Target, methylated-DNA--[protein]-cysteine S-methyltransferase from Armatimonadota (possibly a single domain): MDELWELVKKIPRGRVAAYGALGAALSRPVSGYLVGRMMANCPPDVPWWRVVDRHGKMVVAKRDPVAAETQRRRLENEKTEMADEDTVSPSAFIDPDLL

Starting antibody Fv: VH: EVQLVESGGGLVQPGRSLRLSCAASGFTFSSYVMHWVRQAPGKGLEWVSGITTSGGKTDYADSVKGRFTISRDNAKNSLYLQMNSLRAEDTALYYCAKSGPDDGDEMSGISYWGQGTLVTVSS VL: DIQMTQSPSSLSASVGDRVTITCRASQSILEQLNWFQHKPGKAPKLLIYGANKLESGVPSRFSGSGSGTDFTLTISSLQPEDFATYYCQQSLYLFPLTFGQGTKLEIK

Predicted starting complex, target first:
Amino acid sequence: MDELWELVKKIPRGRVAAYGALGAALSRPVSGYLVGRMMANCPPDVPWWRVVDRHGKMVVAKRDPVAAETQRRRLENEKTEMADEDTVSPSAFIDPDLL
Amino acid sequence: EVQLVESGGGLVQPGRSLRLSCAASGFTFSSYVMHWVRQAPGKGLEWVSGITTSGGKTDYADSVKGRFTISRDNAKNSLYLQMNSLRAEDTALYYCAKSGPDDGDEMSGISYWGQGTLVTVSS
Amino acid sequence: DIQMTQSPSSLSASVGDRVTITCRASQSILEQLNWFQHKPGKAPKLLIYGANKLESGVPSRFSGSGSGTDFTLTISSLQPEDFATYYCQQSLYLFPLTFGQGTKLEIK
């Protein structure tokens, strides 16, 4: 779904968006569950690591611990504000409806 | 703790207008998709309209499209439904409804409903 | 739009019975299906989300199963407070959210 990839590419460095917020921002709004399923197959040029759940958790850890570690490292490299070791701060979230 | 309180229902003649309001509390209102759902006497639940977090996208059931307008004021934690050109078949209990949490693989649909406000359209 | 069809549209049962209600989607909705309980004069109440996940505070006699197009709500041992109308709702697409027509569960 090219629309989702274009939306995710608009998430700025150091910021994140929630799966459900991305789904709601699409031209045909969908669940964050469907967004998560689509992200599993995202193209390599899409900044997938900037997508977390609404609580700042890296949901990919449930199915792919290597990807979860990659996600954490890339967020760290972008200086994304963290609430704790495994949780992105609320201050780092953007609303994709406003992108 | 979540509360959704609808108001603005009443008895009106066909062709008239009403504006429903929903006051929300107990959650971060601006973070949730919101819906109006109605139930006509003796009938099932019918989705009426939905609005995205910012209000940037709205949609309507075919039966109300062109007559009803959903809106929200995130600063006031309020959802609205402007109902114009009312018809007898619009008679229903109208519920304000909050979307569910979107925590990865467990999301969506309606998680919480208000008690509803009754709209009766009759001569 | 995704149409949701519930079966049966009504049933009578006795306290202690096992009750099964089915819901069929017109196309695959993955596991994105909710079940609601609705009693006259009250707001609808979420029972099950994501096809099989129990909402907090809902008794364990309620369970859900299914994926794709075919879904089931089961009440393992019916209690007096369970007499209500039950609705399924697809939640894969947000606009429109669509509901089954409802299943009215009555005292025999």
């Amino acid at each position: 779904m090219d629309e989702l990839w274009e939306l995710v590419k608009k998430i700025p460095r150091g910021r994140v968006a929630a799966y459900g917020a991305l789904g709601a921002a699409l031209s045909r709004p969908v669940s964050g569950y469907l967004v998560g399923r689509m992200m599993a197959n995202c193209p390599p040029d899409v900044p997938w690591w900037r997508v977390v759940d609404r609580h700042g958790k890296m949901v990919v850890a449930k199915r792919d611990p290597v990807a979860a570690e990659t996600q954490r490292r890339r967020l760290e490299n972008e200086k994304t504000e963290m609430a704790d070791e495994d949780t992105v701060s609320p201050s780092a979230f953007i609303d994709p409806d406003l992108l | 703790e979540v509360q959704l309180v609808e108001s603005g229902g009443g008895l009106v003649q066909p062709g008239r207008s009403l504006r429903l309001s929903c006051a929300a509390s107990g959650f971060t209102f601006s973070s949730y998709v919101m819906h109006w759902v109605r139930q006509a006497p003796g009938k099932g639940l019918e989705w009426v309209s939905g609005i995205t977090t910012s209000g940037g996208k709205t949609d309507y059931a075919d039966s109300v499209k062109g007559r009803f307008t959903i809106s929200r004021d995130n600063a006031k934690n309020s959802l609205y439904l402007q109902m114009n050109s009312l018809r007898a078949e619009d008679t229903a209990l109208y519920y304000c409804a909050k979307s569910g949490p979107d925590d990865g693989d467990e999301m969506s649909g309606i998680s919480y409903w208000g008690q509803g406000t009754l709209v009766t359209v009759s001569s | 739009d995704i149409q949701m069809t519930q079966s049966p549209s009504s049933l009578s049962a006795s306290v202690g019975d096992r009750v099964t209600i089915t819901c069929r989607a017109s196309q695959s909705i993955l596991e994105q299906l909710n079940w609601f309980q609705h009693k006259p004069g009250k707001a609808p109440k979420l029972l099950i989300y994501g096809a099989n996940k129990l909402e907090s505070g809902v008794p364990s006699r309620f369970s859900g199963s299914g994926s794709g197009t075919d879904f089931t709500l089961t009440i393992s041992s019916l209690q007096p407070e369970d007499f209500a109308t039950y609705y399924c709702q697809q939640s894969l697409y947000l606009f429109p959210l669509t509901f089954g027509q409802g299943t009215k569960l009555e005292i025999k």

The site centers on target residues 24 to 37, where a loop runs between helices. Light-chain CDR-L3 lies along target R28 to S31, and CDR-L1 meets target Y33 and R37. Heavy-chain CDR-H2 touches target A24 to L26 and D97, while the acidic CDR-H3 reaches target G32, R54 and K62. Each chain is numbered sequentially, without an antibody numbering scheme.

Nothing here was measured: all structures and effects on binding are computed predictions. Each mutant is built on and compared with the working design, the best one so far.

Light-chain S91W, in CDR-L3, leaves predicted affinity about the same. The serine only grazes target S31, whereas the tryptophan packs against target S31 and Y33. Heavy-chain K57 and D102 gain hydrogen bonds to the target backbone, but heavy-chain T52 loses its bond to target D97, so gains and losses may cancel. The mutation is dropped.

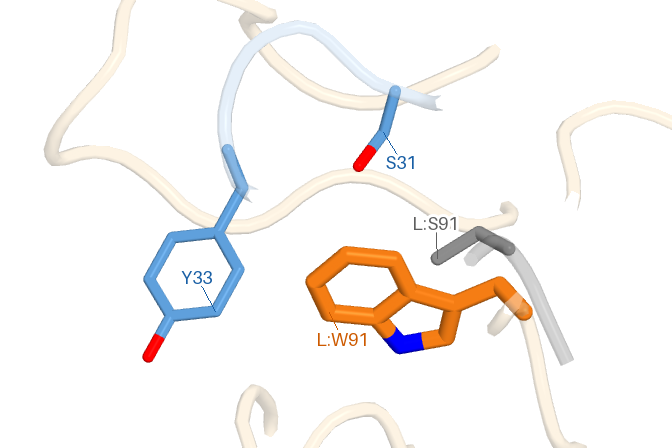
Light-chain S91W beside target S31 and Y33, with the old side chain in gray, the new one in orange and target residues in blue. Here and below, any dashes link polar atoms that lie close in one sampled model; the text follows the consensus of the predictions, so the two can differ.

With heavy-chain M107P in CDR-H3 and light-chain L94P in CDR-L3, computed binding goes down, and neither is kept. Light-chain L94 packs against target A24, P29, V30 and S31, and its backbone hydrogen-bonds to that of target P29. Proline, which has no amide hydrogen to donate, loses that bond and touches only target P29 and V30. The salt bridge from light-chain E31 to target R37 also goes. These losses could explain the drop, but heavy-chain M107P may contribute through loop shape, although neither residue there has a steady target contact.

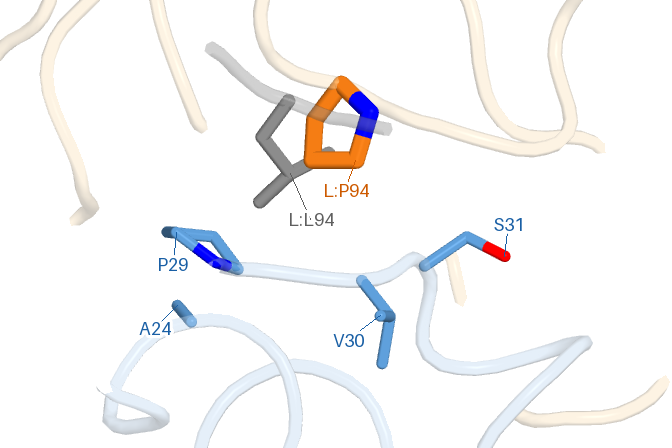
Light-chain L94P with target A24, P29, V30 and S31.

Light-chain Q32R, in CDR-L1, makes no real difference to computed binding and is set aside. Arginine packs on target Y33 as glutamine does, but lacks its hydrogen bond to target S31. Heavy-chain D102 picks up a bond to that serine, which may compensate.

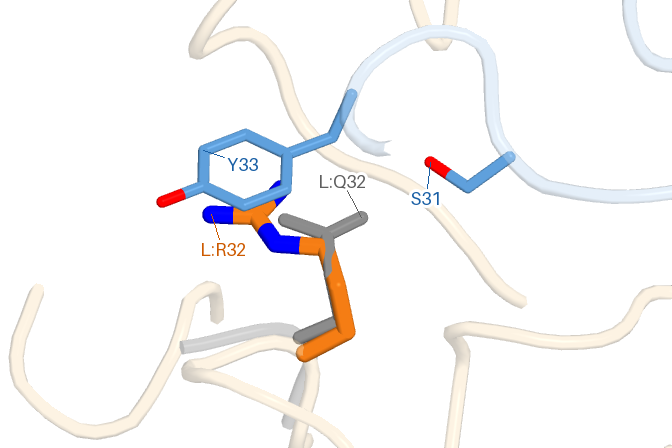
Light-chain Q32R with target S31 and Y33.

Predicted affinity holds steady with heavy-chain G55R in CDR-H2, so the glycine stays. It has no lasting target contact, while the arginine packs on target D97 and hydrogen-bonds to its backbone. This looks like an even trade, since heavy-chain T52 loses its bond to the same aspartate and some nearby packing disappears.

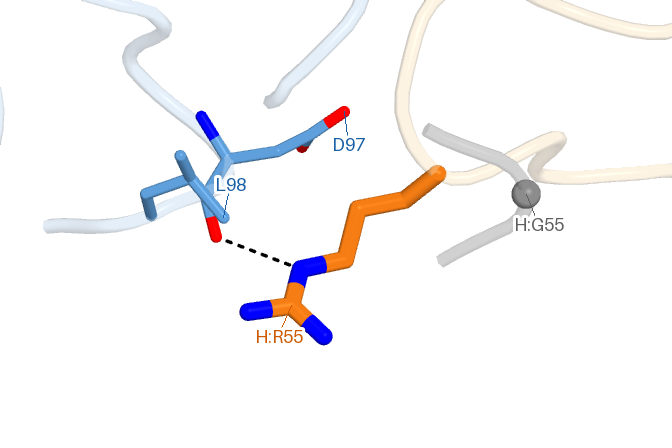
Heavy-chain G55R near target D97 and L98.

Heavy-chain K57R, in the same loop, is not expected to alter affinity and is not adopted. The lysine packs on target A25 and L26 and hydrogen-bonds to the A25 backbone. Arginine instead bonds to the backbone of target A24, L26 and S27. Exposed carbonyls at a helix end suit a positively charged donor, and either residue appears to serve.

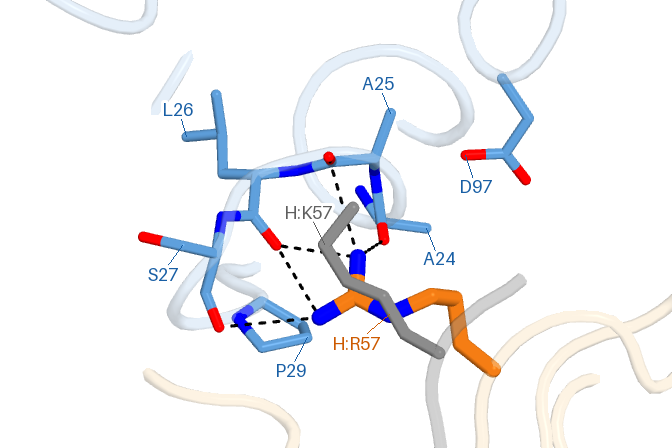
Heavy-chain K57R with target A24 to S27, P29 and D97.

Light-chain Q32L/E55Y, in CDR-L1 and CDR-L2, is expected to enhance affinity, and the pair enters the working design. Leucine gives up the hydrogen bond to target S31 and keeps the packing on target Y33, whose ring is a natural partner for a nonpolar side chain. Light-chain position 55 has no steady target contact before or after. Heavy-chain D103 also no longer sits close to the like-charged target D53. Better nonpolar packing or less repulsion could account for the gain, but neither mutation is tested alone.

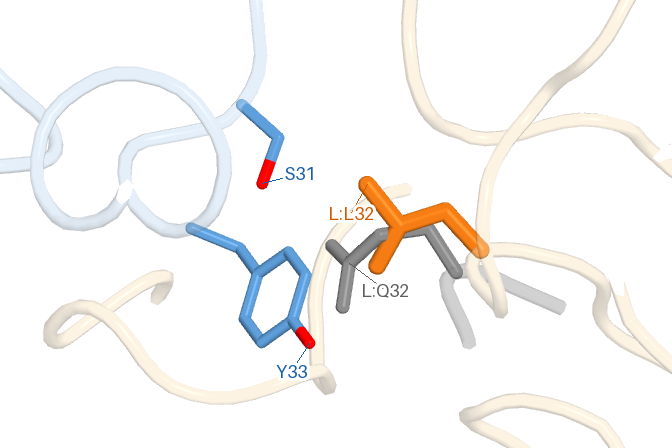
Light-chain Q32L with target S31 and Y33.

Predicted affinity decreases sharply when heavy-chain D103F, in CDR-H3, is combined with light-chain L32F, and both are discarded. In the working design, heavy-chain D103 packs on target R54, forms a salt bridge with it and hydrogen-bonds to its backbone. Phenylalanine loses all of this and lies against target Y33. Light-chain F32 packs on that same tyrosine and adds target L34. Heavy-chain D102 loses its hold on target S31 and G32, and heavy-chain E106 leaves target Y33. Removing the charge pair and crowding the tyrosine are both plausible causes, and this mutant cannot separate them.

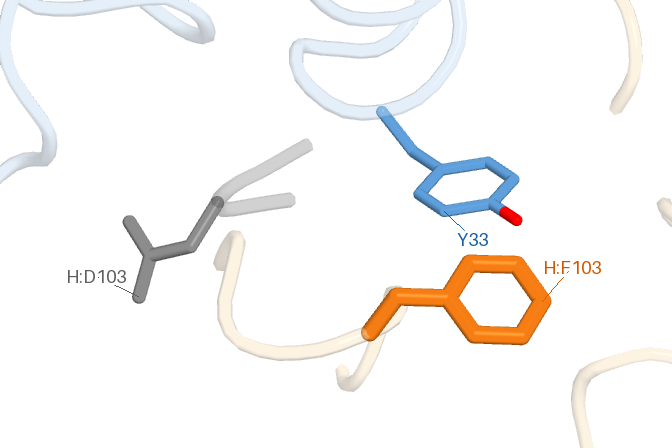
Heavy-chain D103F with target Y33, the old binder superimposed on the new pose.

Computed binding is essentially unchanged by heavy-chain S31M in CDR-H1, which is left out. Methionine packs on target R54, which the serine scarcely reaches, but heavy-chain D103 is again close to target D53. Any benefit from the packing may be small or offset by that repulsion.

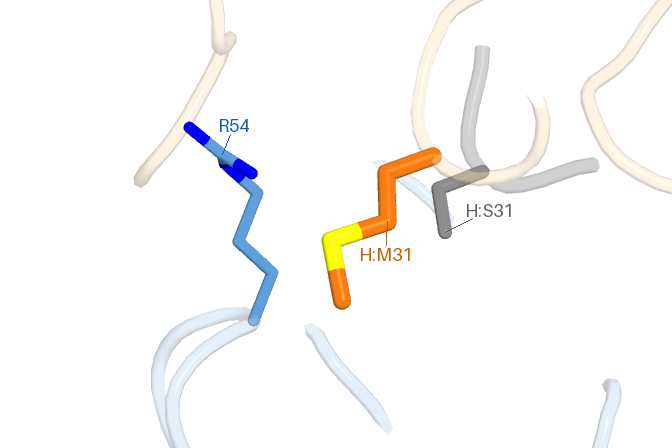
Heavy-chain S31M with target R54.

With heavy-chain G104Y, in CDR-H3, predicted affinity increases, and the tyrosine is carried forward. The glycine only brushes target Y19, G32 and Y33. Tyrosine packs against target Y19, G36, V59 and R63 and hydrogen-bonds to target R63, while its backbone bonds to target R37. A large ring with a polar tip probably suits this partly nonpolar, partly charged patch, filling space that glycine leaves empty. Next door, heavy-chain D103 gains a backbone hydrogen bond with target Y33, and heavy-chain D105 a salt bridge with target K62. The improvement comes even though heavy-chain Y32 loses its hydrogen bond to target R54 and heavy-chain D103 lies near target D53.

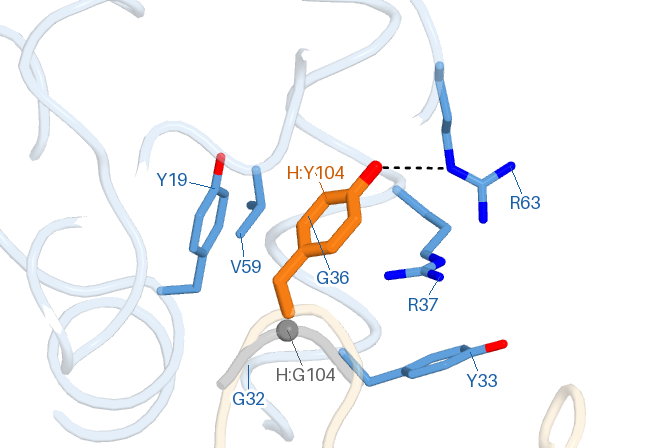
Heavy-chain G104Y among target Y19, G32, Y33, G36, R37, V59 and R63.

Heavy-chain V33A, in CDR-H1, is expected to reduce affinity, so the valine stays. Neither side chain has a steady target contact, and the interface offers no explanation. The valine may support the neighboring loops from within the antibody.

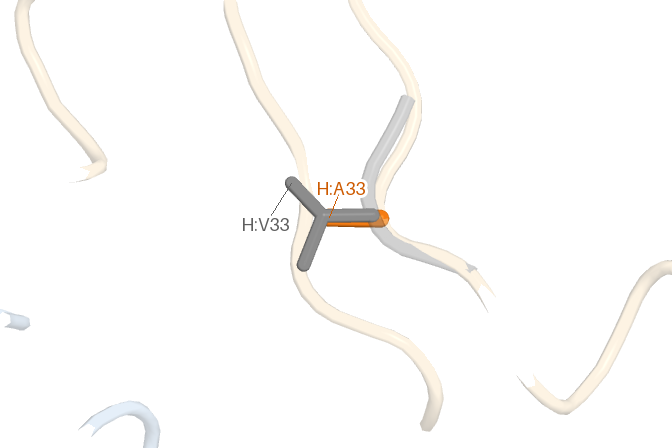
Heavy-chain V33A, with no target residue close enough to draw.

Computed binding goes up with heavy-chain T58I in CDR-H2, and it joins the working design. Neither threonine nor isoleucine holds a contact with the target, and the only change is that heavy-chain K57 stops packing on target L26. The contacts do not account for the gain, which may come indirectly from how the loop sits.

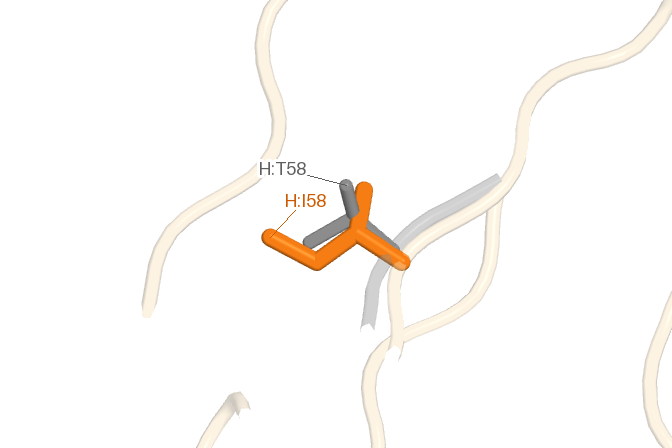
Heavy-chain T58I, with no target residue within drawing range.

Heavy-chain M107S, in CDR-H3, has little effect on predicted affinity and is not retained. The methionine now packs on target Y33, a contact that serine cannot match. Heavy-chain Y104 also stops packing on target R63, while heavy-chain P101 comes against target R54. The methionine's contact seems dispensable, perhaps because the light chain already covers that tyrosine.

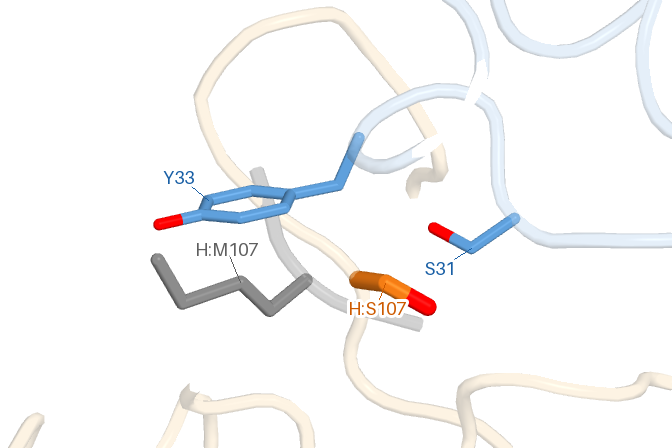
Heavy-chain M107S near target S31 and Y33.

Heavy-chain V33A is tried again, now alongside heavy-chain I58, and predicted affinity decreases, so it is rejected. The position still has no steady target contact, but this time CDR-H3 shifts its contacts. Heavy-chain D103 loses its salt bridge to target R54, heavy-chain Y104 its packing on target R63, and heavy-chain M107 its packing on target Y33, while heavy-chain P101 gains packing on target R54. This fits a supporting role for the valine, though the earlier drop comes without these changes.

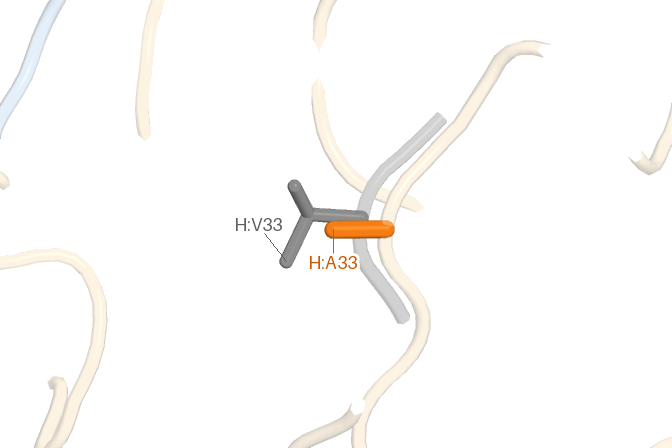
Heavy-chain V33A, with no target residue near enough to show.

For light-chain N52D, in CDR-L2, computed binding stays level, and the asparagine remains. Neither residue engages the target, so the added negative charge apparently finds no partner.

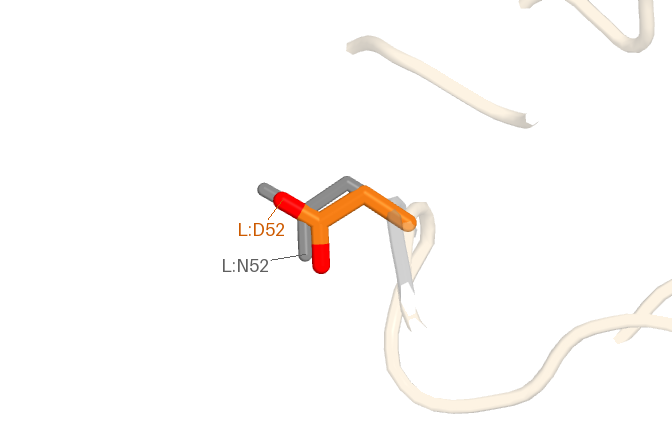
Light-chain N52D, with no target residue close enough to draw.

Heavy-chain S54T, in CDR-H2, gives about the same predicted affinity and is passed over. Both hydroxyl side chains hydrogen-bond to target D97, so the extra methyl group seems merely tolerated. Heavy-chain Y104 gains packing on target R37 without evident benefit.

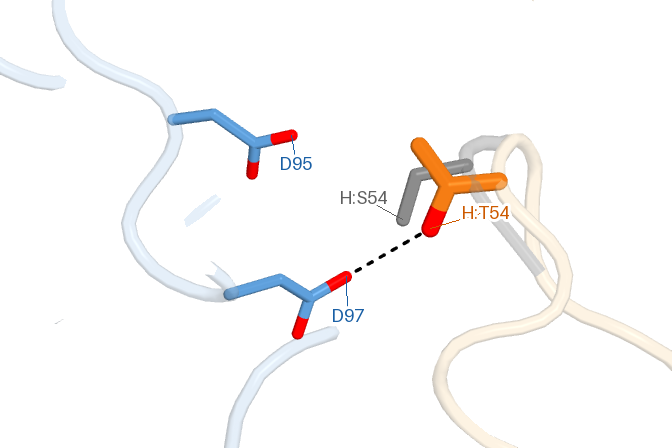
Heavy-chain S54T near target D95 and D97.

No appreciable shift in computed binding follows heavy-chain S108A in CDR-H3, and the serine stays. Both residues make only glancing contact with target S31, suggesting that the hydroxyl matters little. Heavy-chain Y104 loses its packing on target R63, again at no apparent cost.

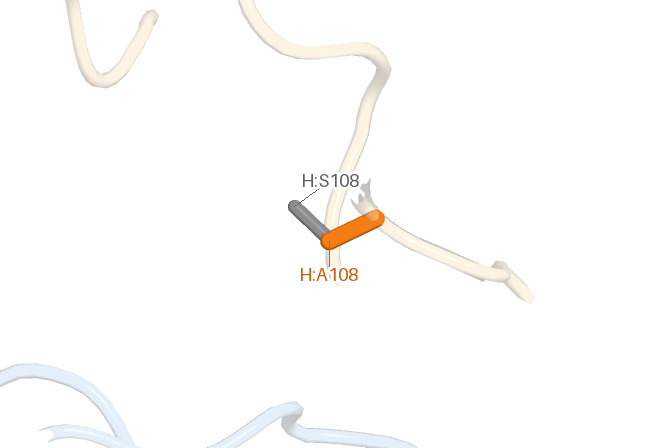
Heavy-chain S108A, with no target residue within drawing range.

The best design overall carries heavy-chain T58I/G104Y and light-chain Q32L/E55Y. Its predicted affinity is far above that of the starting Fv, and its interface is modelled with confidence.

Final sequence: VH: EVQLVESGGGLVQPGRSLRLSCAASGFTFSSYVMHWVRQAPGKGLEWVSGITTSGGKIDYADSVKGRFTISRDNAKNSLYLQMNSLRAEDTALYYCAKSGPDDYDEMSGISYWGQGTLVTVSS VL: DIQMTQSPSSLSASVGDRVTITCRASQSILELLNWFQHKPGKAPKLLIYGANKLYSGVPSRFSGSGSGTDFTLTISSLQPEDFATYYCQQSLYLFPLTFGQGTKLEIK

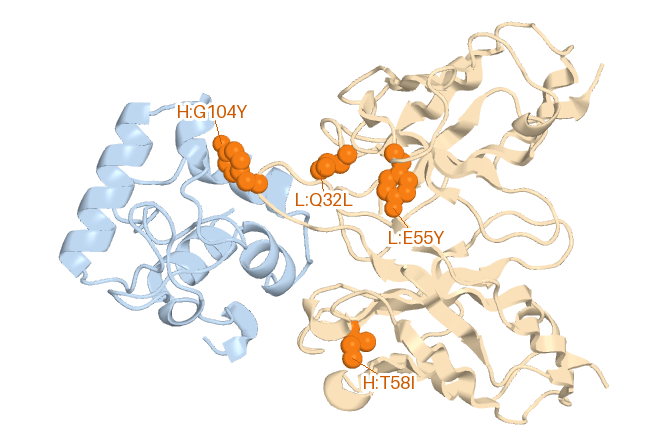
The final complex, with the target in pale blue, the binder in pale orange and the side chains that differ from the start as orange spheres.

The predictions favor a binder that covers target P29 to L34 with nonpolar side chains and backbone hydrogen bonds. Light-chain L92 to F95 do much of this, with L94 supplying both packing and a backbone bond. Light-chain L30 and L32 rest on target Y33, and light-chain E31 pairs with target R37. In CDR-H3, the favored arrangement is a tyrosine at heavy-chain 104, against target Y19, G36 and V59, surrounded by acids: heavy-chain D102 at target S31 and G32, heavy-chain D103 and E106 at target R54, and heavy-chain D105 at target K62. CDR-H2 does equally well with serine or threonine at heavy-chain 54, facing target D97, and with lysine or arginine at heavy-chain 57.

Away from direct contact, the predictions prefer valine over alanine at heavy-chain 33 and isoleucine over threonine at heavy-chain 58. Light-chain Y55 is supported only together with light-chain L32. The combinations to avoid are prolines at heavy-chain 107 and light-chain 94, and especially phenylalanines at heavy-chain 103 and light-chain 32. Larger side chains at heavy-chain 31 and 55 or light-chain 91 add contacts but bring no predicted gain.